# Tuning a minibinder against a DUF503 protein

A phenylalanine sits in a helix near the tail of our target, a DUF503 domain-containing protein from Actinomycetota. Its aromatic ring lies beside a sheet of small hydrophobic side chains fringed with charged ones. A 94-residue minibinder meets this surface with its first and fourth helices. Every structure and binding effect here is computed, not measured.

Target: MFIGVARYEIFIPASGSLKDKRQVLRAISSAVRNKFNVAIAEVDYQDLWQRAAFGVSCVAESGGHCRRVLQEVEKAIARSSLDGAEIVGRSIEVLSFEDLEP

Starting binder: MIEKLKKVLKEMAENGGPASPYDDPEYLEKILKILIEAAKKLAEGSPEAREMVAKVVEKASKTKDLEGKNEILDELLIKIVFLLIDARKKAKSQ

The predicted pose of the binder on its target:
């Protein structure tokens, strides 16, 4: 069993408030949650009006499956982001459950 | 702490993933407690991580509704996984 986690940095050029940003992020997270069995939340830049970092996590039987799911999530975020947001950074990491032990 | 965390992660995987929100407020609070303890322990070595965890914990204490608590659960889970990755990378580089 494996855990995949991704960080997607997002720029929202037209956002003029935290409220504006939250509307955009809510639309993105809703679309992702409706299509994928993943955890998604804002994980950094909470005080910035025009920037956000989404964290996304999934669990699967293989590391390859985790990466495939996270790559499809990235595509879904990119589609939702066409309404006012742009992905400006990404990272993907995968761990086995054995790697969770010290 | 690691045993409890692994049980939570395995349960989420078996229930179709973390997108399935908990609908039992008492069980959700139990899970949040486990995740908070794990996050605090993993953050002990970094002032930045401790501040990050403290902010999430404060948000959790102020959030009363079930939907909001499930969102905090997702945020906390993701941050714990990043903390585990960072700890593993540091152990390997030393």
């Amino acid at each position: 069993m494996f855990i995949g986690v991704a960080r997607y940095e997002i720029f929202i050029p037209a956002s003029g408030s935290l409220k504006d940003k939250r509307q955009v992020l809510r639309a993105i997270s809703s679309a992702v949650r409706n299509k994928f069995n993943v955890a998604i939340a804002e994980v950094d830049y909470q005080d910035l009006w025009q920037r956000a970092a989404f964290g996304v996590s999934c669990v699967a039987e293989s590391g390859g499956h985790c990466r495939r799911v996270l790559q499809e999530v990235e595509k879904a975020i990119a589609r939702s982001s066409l309404d006012g947001a742009e992905i400006v950074g990404r990272s993907i990491e995968v761990l086995s459950f054995e790697d969770l032990e010290p | 702490m690691i045993e409890k965390l692994k049980k939570v992660l395995k349960e989420m995987a078996e229930n179709g993933g973390p997108a399935s929100p908990y609908d039992d407020p008492e069980y959700l609070e139990k899970i949040l407690k486990i995740l908070i303890e794990a996050a605090k322990k993993l953050a002990e070595g970094s002032p930045e991580a401790r501040e990050m965890v403290a902010k999430v914990v404060e948000k959790a204490s102020k959030t009363k509704d079930l939907e909001g608590k499930n969102e905090i659960l997702d945020e906390l889970l993701i941050k714990i996984v990043f903390l585990l990755i960072d700890a593993r990378k540091k152990a390997k580089s030393q």

Each mutant carries substitutions in the binder and is compared with the current lead, initially the starting design.

## Valine 81 to isoleucine, leucine 84 to methionine

In helix 4, Val81 rests on the target's Ile3 and Val5, and Leu84 on its Leu100. Does this pair leave predicted affinity intact?

Yes, it holds. Both replacements keep the same partners, suggesting that these hydrophobic spots accept slightly different shapes.

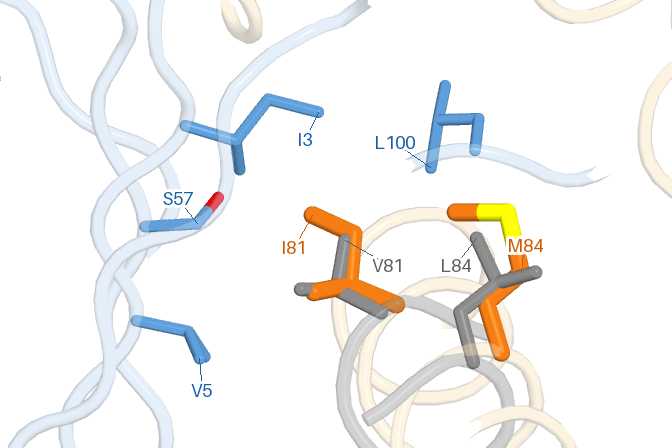
Valine 81 to isoleucine and leucine 84 to methionine, with old side chains gray, new ones orange, and target Ile3, Val5 and Leu100 blue. Dashes in these pictures mark polar contacts in a single prediction; the text follows the consensus of the predictions, so the two can differ.

## Leucine 9 to histidine, proline 18 to glycine

Leu9, in helix 1, touches target Ile3 and Phe97, while the loop residue Pro18 touches target Ala39. How does this change rate for predicted binding?

Neutral, most likely. His9 meets the target's Ile3 and Val59 and hydrogen-bonds to its Ser57, while Gly18 bonds backbone to backbone with target Arg33. Losses elsewhere, including binder Lys6's salt bridge to target Glu101, may cancel the gains.

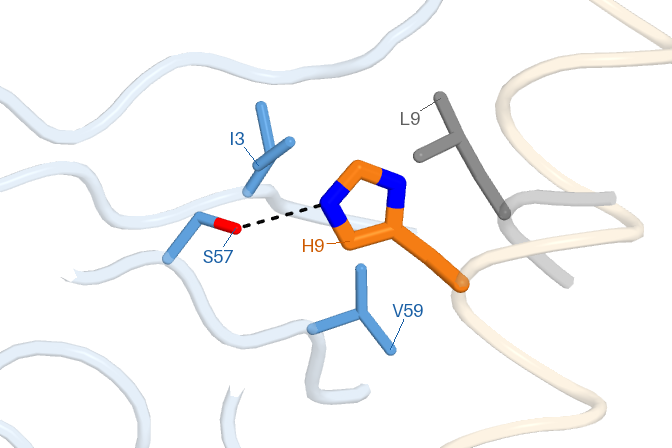
Leucine 9 to histidine near target Ile3, Ser57 and Val59, with the old binder overlaid on the new pose.

## Lysine 10 to tryptophan, glycine 16 to serine, aspartate 74 to tyrosine

Lys10 grazes target Phe97, Gly16 makes a backbone hydrogen bond to target Asn37, and Asp74 pairs with the target's Arg33 while touching its Ala39. Is this mutant predicted to improve on the current lead?

No, they are roughly equal. Trp10 settles against target Met1 and Val59, Ser16 loses its hold, and Tyr74 keeps only Ala39. Added packing may offset the lost polar bonds.

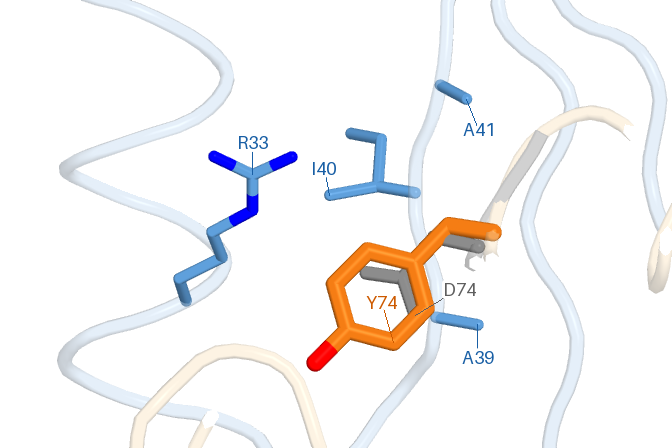
Aspartate 74 to tyrosine beside target Arg33 and Ala39.

## Leucine 9 to phenylalanine, phenylalanine 82 to glutamate

Leu9 lies against target Ile3 and Phe97, and Phe82 covers target Val5 and Arg7. What is the expected outcome?

Probably unchanged binding. Phe9 keeps both partners, while Glu82 only brushes Val5. New hydrogen bonds from binder Asp74 and Lys79 to the target's backbone may compensate for the missing ring.

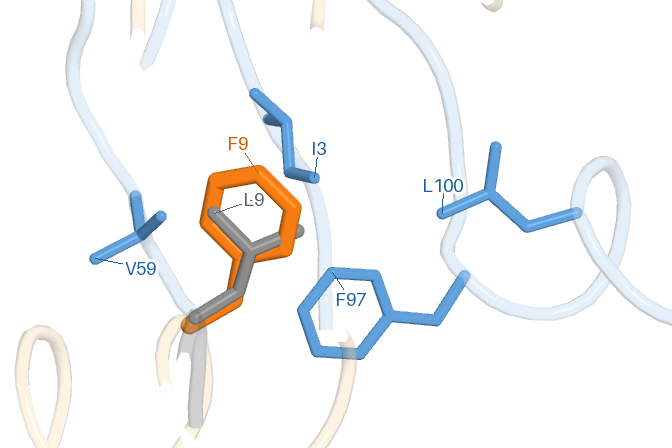
Leucine 9 to phenylalanine among target Ile3, Phe97 and Leu100.

## Alanine 13 to methionine, glutamate 71 to aspartate, isoleucine 85 to arginine

Ala13 touches target Val59, Glu71 pairs with target Arg26, and Ile85 lies on target Glu93 and Leu95. Is this mutant predicted to bind more strongly?

No, about as well. The old contacts persist, Met13 also reaches target Met1, and Asp71 and Arg85 add salt bridges to target Arg33 and Glu93, respectively. Such charge pairs may earn little because they compete with water.

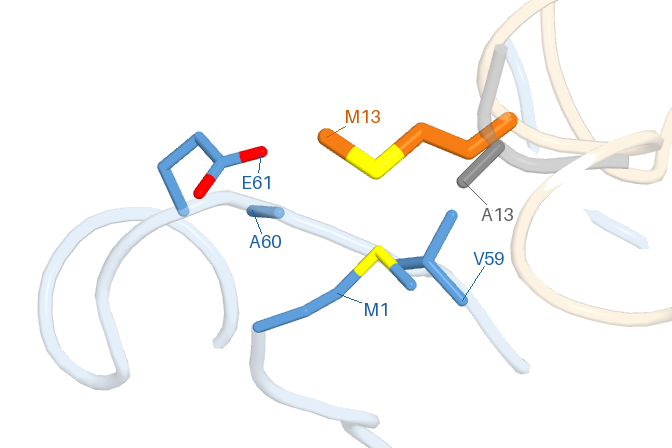
Alanine 13 to methionine near target Met1 and Val59.

## Proline 18 to aspartate, glutamate 75 to aspartate

Pro18 and Glu75 sit against target Ala39 and Ala41, respectively. Does predicted affinity survive these substitutions?

Yes, it is intact. Asp75 still reaches Ala41, but Asp18 finds no lasting partner, and binder Gly16 and Lys79 lose their contacts. The proline's packing appears dispensable.

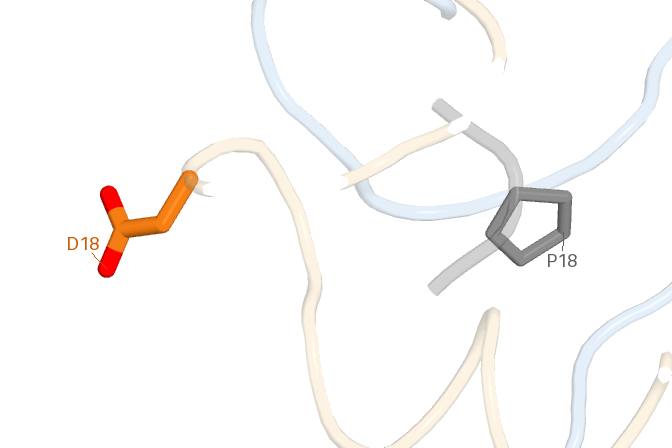
Proline 18 to aspartate, with the old binder overlaid on the new pose and no target residue close enough to draw.

## Alanine 13 to glycine, isoleucine 85 to valine

Ala13 leans on target Val59, and Ile85 on target Glu93 and Leu95. How should we rate this pair for predicted binding?

Beneficial, most likely, and it becomes the current lead. Gly13 makes a backbone hydrogen bond to target Asn37, while Val85 keeps both partners with less bulk. Glycine may let the backbone approach more closely, though either substitution could be responsible.

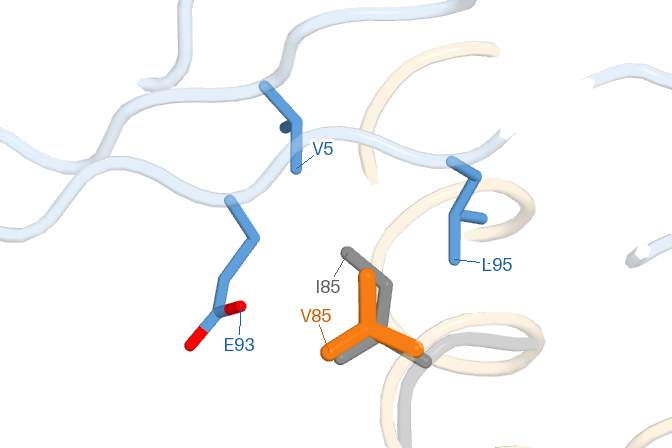
Isoleucine 85 to valine beside target Val5, Glu93 and Leu95.

## Isoleucine 78 to methionine, phenylalanine 82 to leucine

Ile78 nestles against the target's sheet at Ala39, Ile40, Ala41 and Gly55, with Phe82 nearby on target Val5 and Arg7. Is this mutant a predicted improvement?

No, a large step backward. The binder shifts: Met78 leaves Ala39 and Ile40 and extends toward target Ser57, and Leu82 moves to target Val43. Since an earlier mutant tolerated losing Phe82, the longer methionine may be what fits this flat patch poorly, although the pair is not separated.

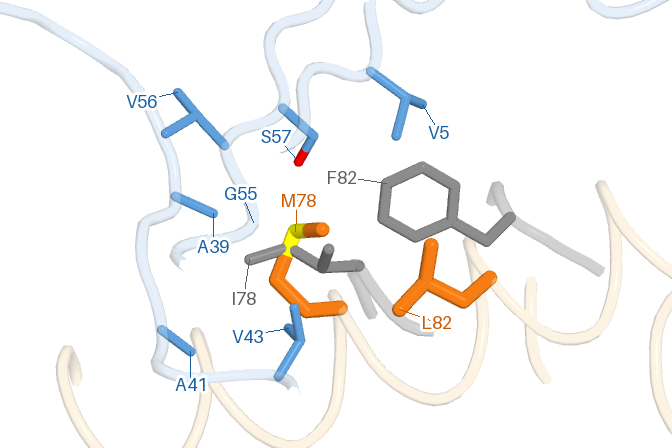
Isoleucine 78 to methionine and phenylalanine 82 to leucine over target Val5, Ala39, Ala41, Val43 and Gly55.

## Glutamate 67 to aspartate, lysine 79 to glutamate, phenylalanine 82 to valine

In the current lead, Glu67 pairs with target Arg26, Lys79 rests on target Val43, and Phe82 covers target Val5 and Arg7. What should we expect here?

Probably much diminished binding. None of the replacements holds a steady contact, and the binder moves. Glu79 may be repelled by the target's nearby Glu42, but the cost could be shared among all three substitutions.

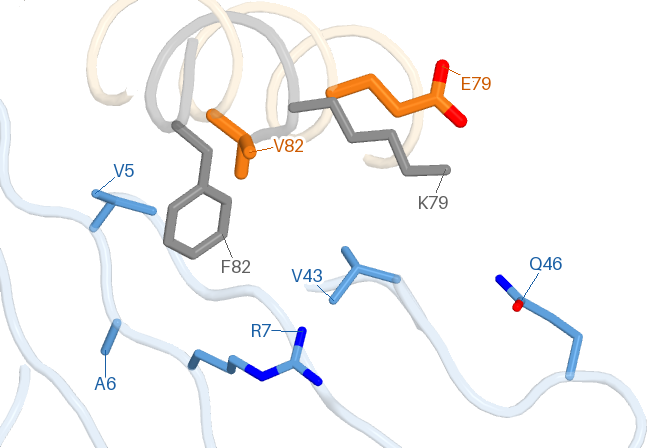
Phenylalanine 82 to valine and lysine 79 to glutamate near target Val5, Arg7 and Val43.

## Lysine 10 to arginine, lysine 79 to arginine

Lys10 skims target Met1 and Phe97, while Lys79 lies on target Val43. Is this a stronger binder in the model?

Yes, stronger, and both arginines carry forward. Arg10 packs against Phe97, and Arg79 adds a hydrogen bond to Val43's backbone while keeping its packing. Arginine's broad, flat tip suits both aromatic rings and backbone oxygens, so either could contribute.

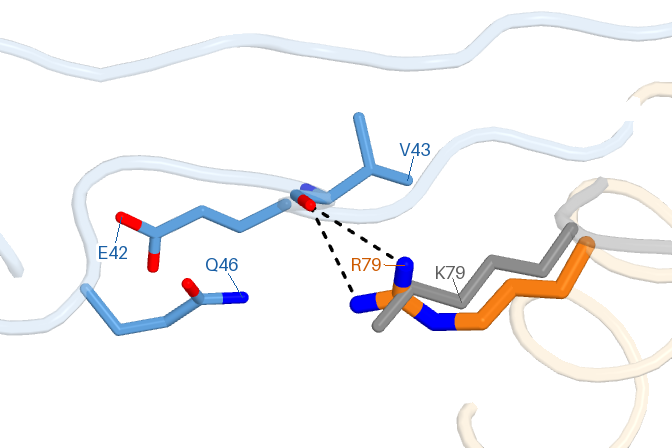
Lysine 79 to arginine beside target Glu42, Val43 and Gln46.

## Arginine 10 to glutamate, glycine 17 to asparagine

Arg10 sits on target Phe97, and the loop's Gly17 grazes target Asn37 and Val59. Is predicted affinity preserved?

Yes, it is about the same. Glu10 still lies on Phe97, and Asn17 only brushes Asn37. Position 10 apparently needs no positive charge, hinting that Arg79 mattered more in the preceding gain.

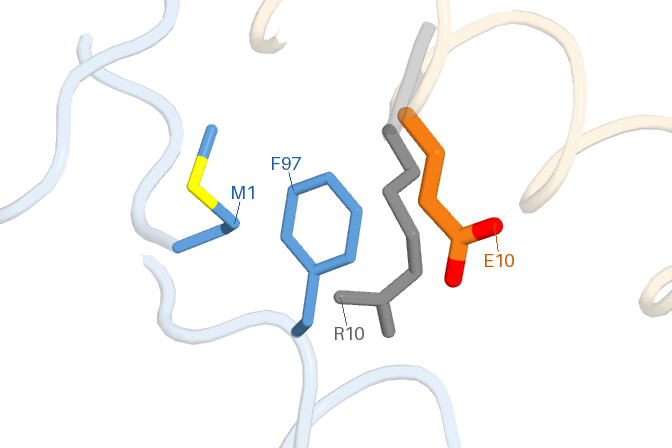
Arginine 10 to glutamate near target Met1 and Phe97.

## Arginine 79 to valine, leucine 84 to valine

Arg79 holds target Val43 through packing and a backbone hydrogen bond, and Leu84 touches target Leu100. How does this pair rate in the prediction?

Very harmful, most likely. Val84 still meets Leu100, but Val79 loses its grip, and binder Arg88 releases target Glu93 and Val94. Valine's short reach and inability to hydrogen-bond through its side chain plausibly hurt at 79, though two valines could also strain the helix.

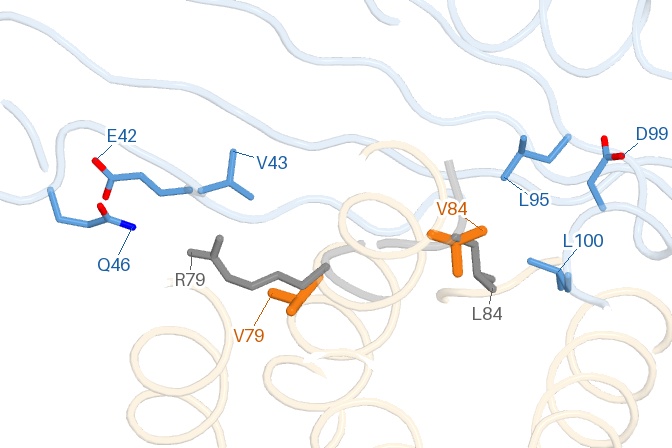
Leucine 84 to valine and arginine 79 to valine near target Val43, Leu95 and Leu100.

## Glycine 17 to asparagine, leucine 77 to isoleucine, isoleucine 78 to valine

Gly17 skims target Asn37 and Val59, and Leu77 skims target Ala39 and Ser57. Ile78 covers the target's Ala39 through Ala41, plus Gly55 and Val56. Does the model favor this mutant over the current lead?

Yes, it is an improvement, and all three substitutions carry forward. Ile77 now packs on Ala39, and Val78 retains Ala39, Gly55 and Val56. Asn17 hardly touches the target, while binder Met12 gains a backbone hydrogen bond to Asn37 as Gly16 loses one.

Asn17 also appeared in a neutral mutant, so the likelier explanation is that compact, branched side chains seat helix 4 better on the sheet.

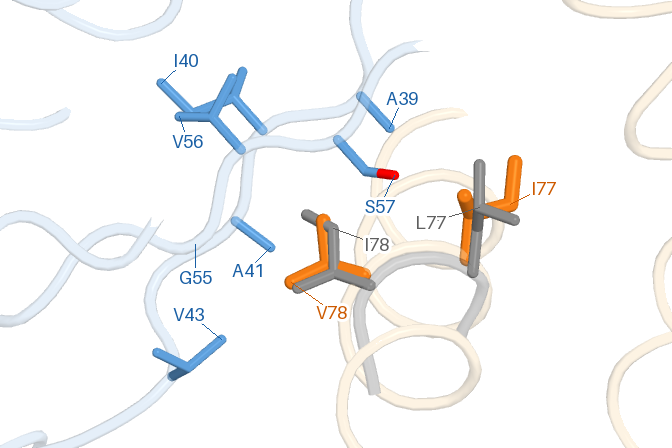
Isoleucine 78 to valine and leucine 77 to isoleucine over target Ala39, Gly55 and Val56.

## Lysine 6 to arginine, arginine 79 to glutamate

Lys6 lies along the target's Phe97 and Leu100 and pairs with its Glu101, while Arg79 holds target Val43. What binding outcome is expected?

Probably a steep decline. The binder shifts, Arg6 touches only target Met1, and Glu79 has no stable partner. Every mutant lacking lysine or arginine at 79 fares badly, which implicates that position without clearing Arg6.

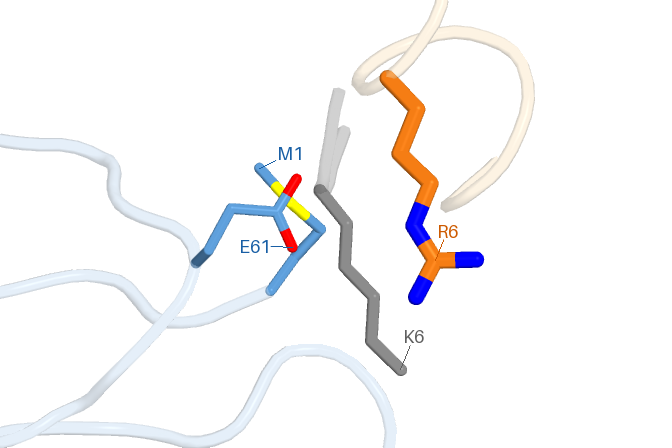
Lysine 6 to arginine near target Met1 and Glu61, with the old binder overlaid on the new pose.

## Leucine 5 to isoleucine, asparagine 70 to serine, serine 93 to alanine

None of these binder residues has a persistent target contact. Is the mutant predicted to bind more tightly?

No, about as well. The replacements also stay off the interface, which probably explains the tie, although binder Leu9 regains contact with target Ile3.

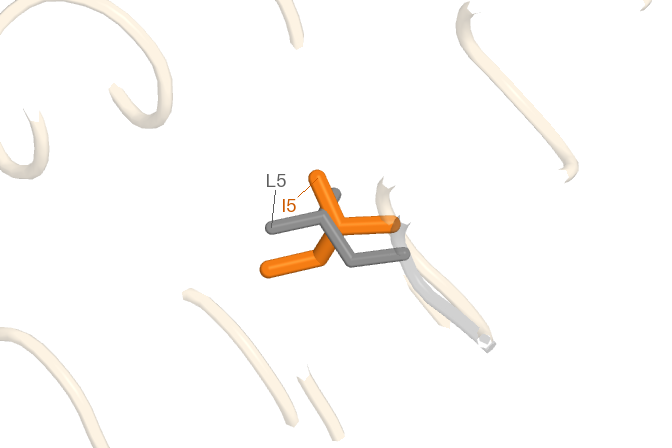
Leucine 5 to isoleucine, with no target residue close enough to draw.

## Glutamate 71 to aspartate, serine 93 to alanine

Glu71 now only grazes target Arg33, and the binder's Ser93 stays clear of the target. Does this pair leave predicted affinity intact?

Yes, essentially unchanged. Ala93 remains uninvolved, while Asp71 forms salt bridges with target Arg26 and Arg33. Again, extra charge pairing here seems to buy little.

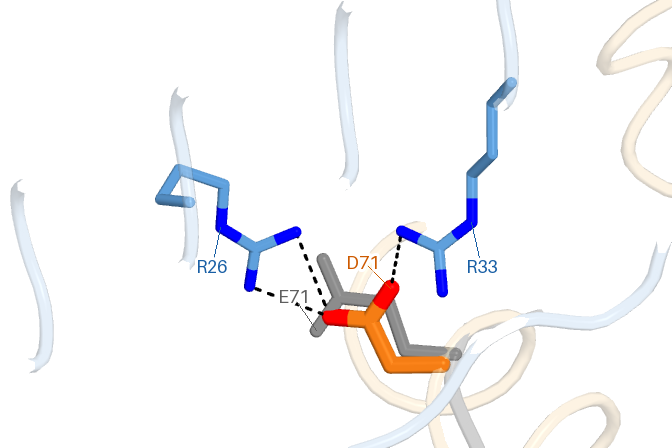
Glutamate 71 to aspartate beside target Arg26 and Arg33.

## What this target wants

The best design carries Arg10, Gly13, Asn17, Ile77, Val78, Arg79 and Val85. It is predicted to bind far better than the start, with a confidently modelled interface.

Final binder: MIEKLKKVLREMGENGNPASPYDDPEYLEKILKILIEAAKKLAEGSPEAREMVAKVVEKASKTKDLEGKNEILDELIVRIVFLLVDARKKAKSQ

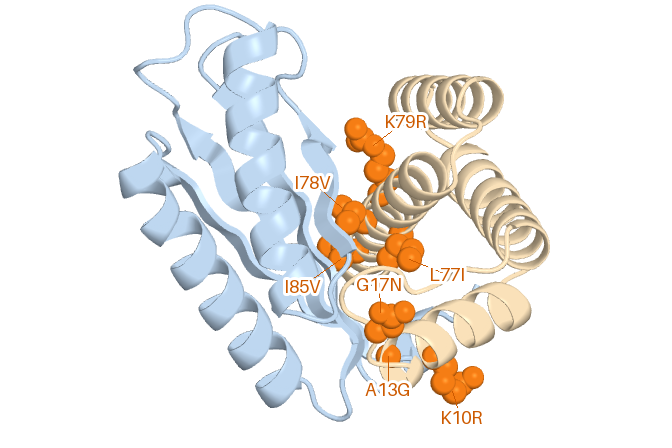
The final complex, with the target pale blue, the binder pale orange and the substituted side chains as orange spheres.

The predictions favor compact hydrophobic side chains along helix 4: Ile77 and Val78 over the target's Ala39 patch, Val81 on its Ile3 and Val5, and Val85 on its Leu95. Binder Phe82 and Leu84 extend this packing. Position 79 appears to need a long, positive side chain, with arginine able to reach the backbone of target Val43.

In helix 1, the favored design keeps Lys6 against target Phe97, Leu100 and Glu101, and Met12's backbone bonded to target Asn37. Binder Asp74, Arg88 and Lys89 pair with target Arg33, Asp99 and Glu93, respectively, but additional salt bridges bring no clear predicted gain. Binder positions 9, 10 and 18 tolerate varied chemistry.

The predictions argue most consistently against glutamate or valine at binder position 79. Methionine at 78, arginine at 6, valine at 84, and leucine or valine at 82 also deserve caution, though each appears only alongside other substitutions.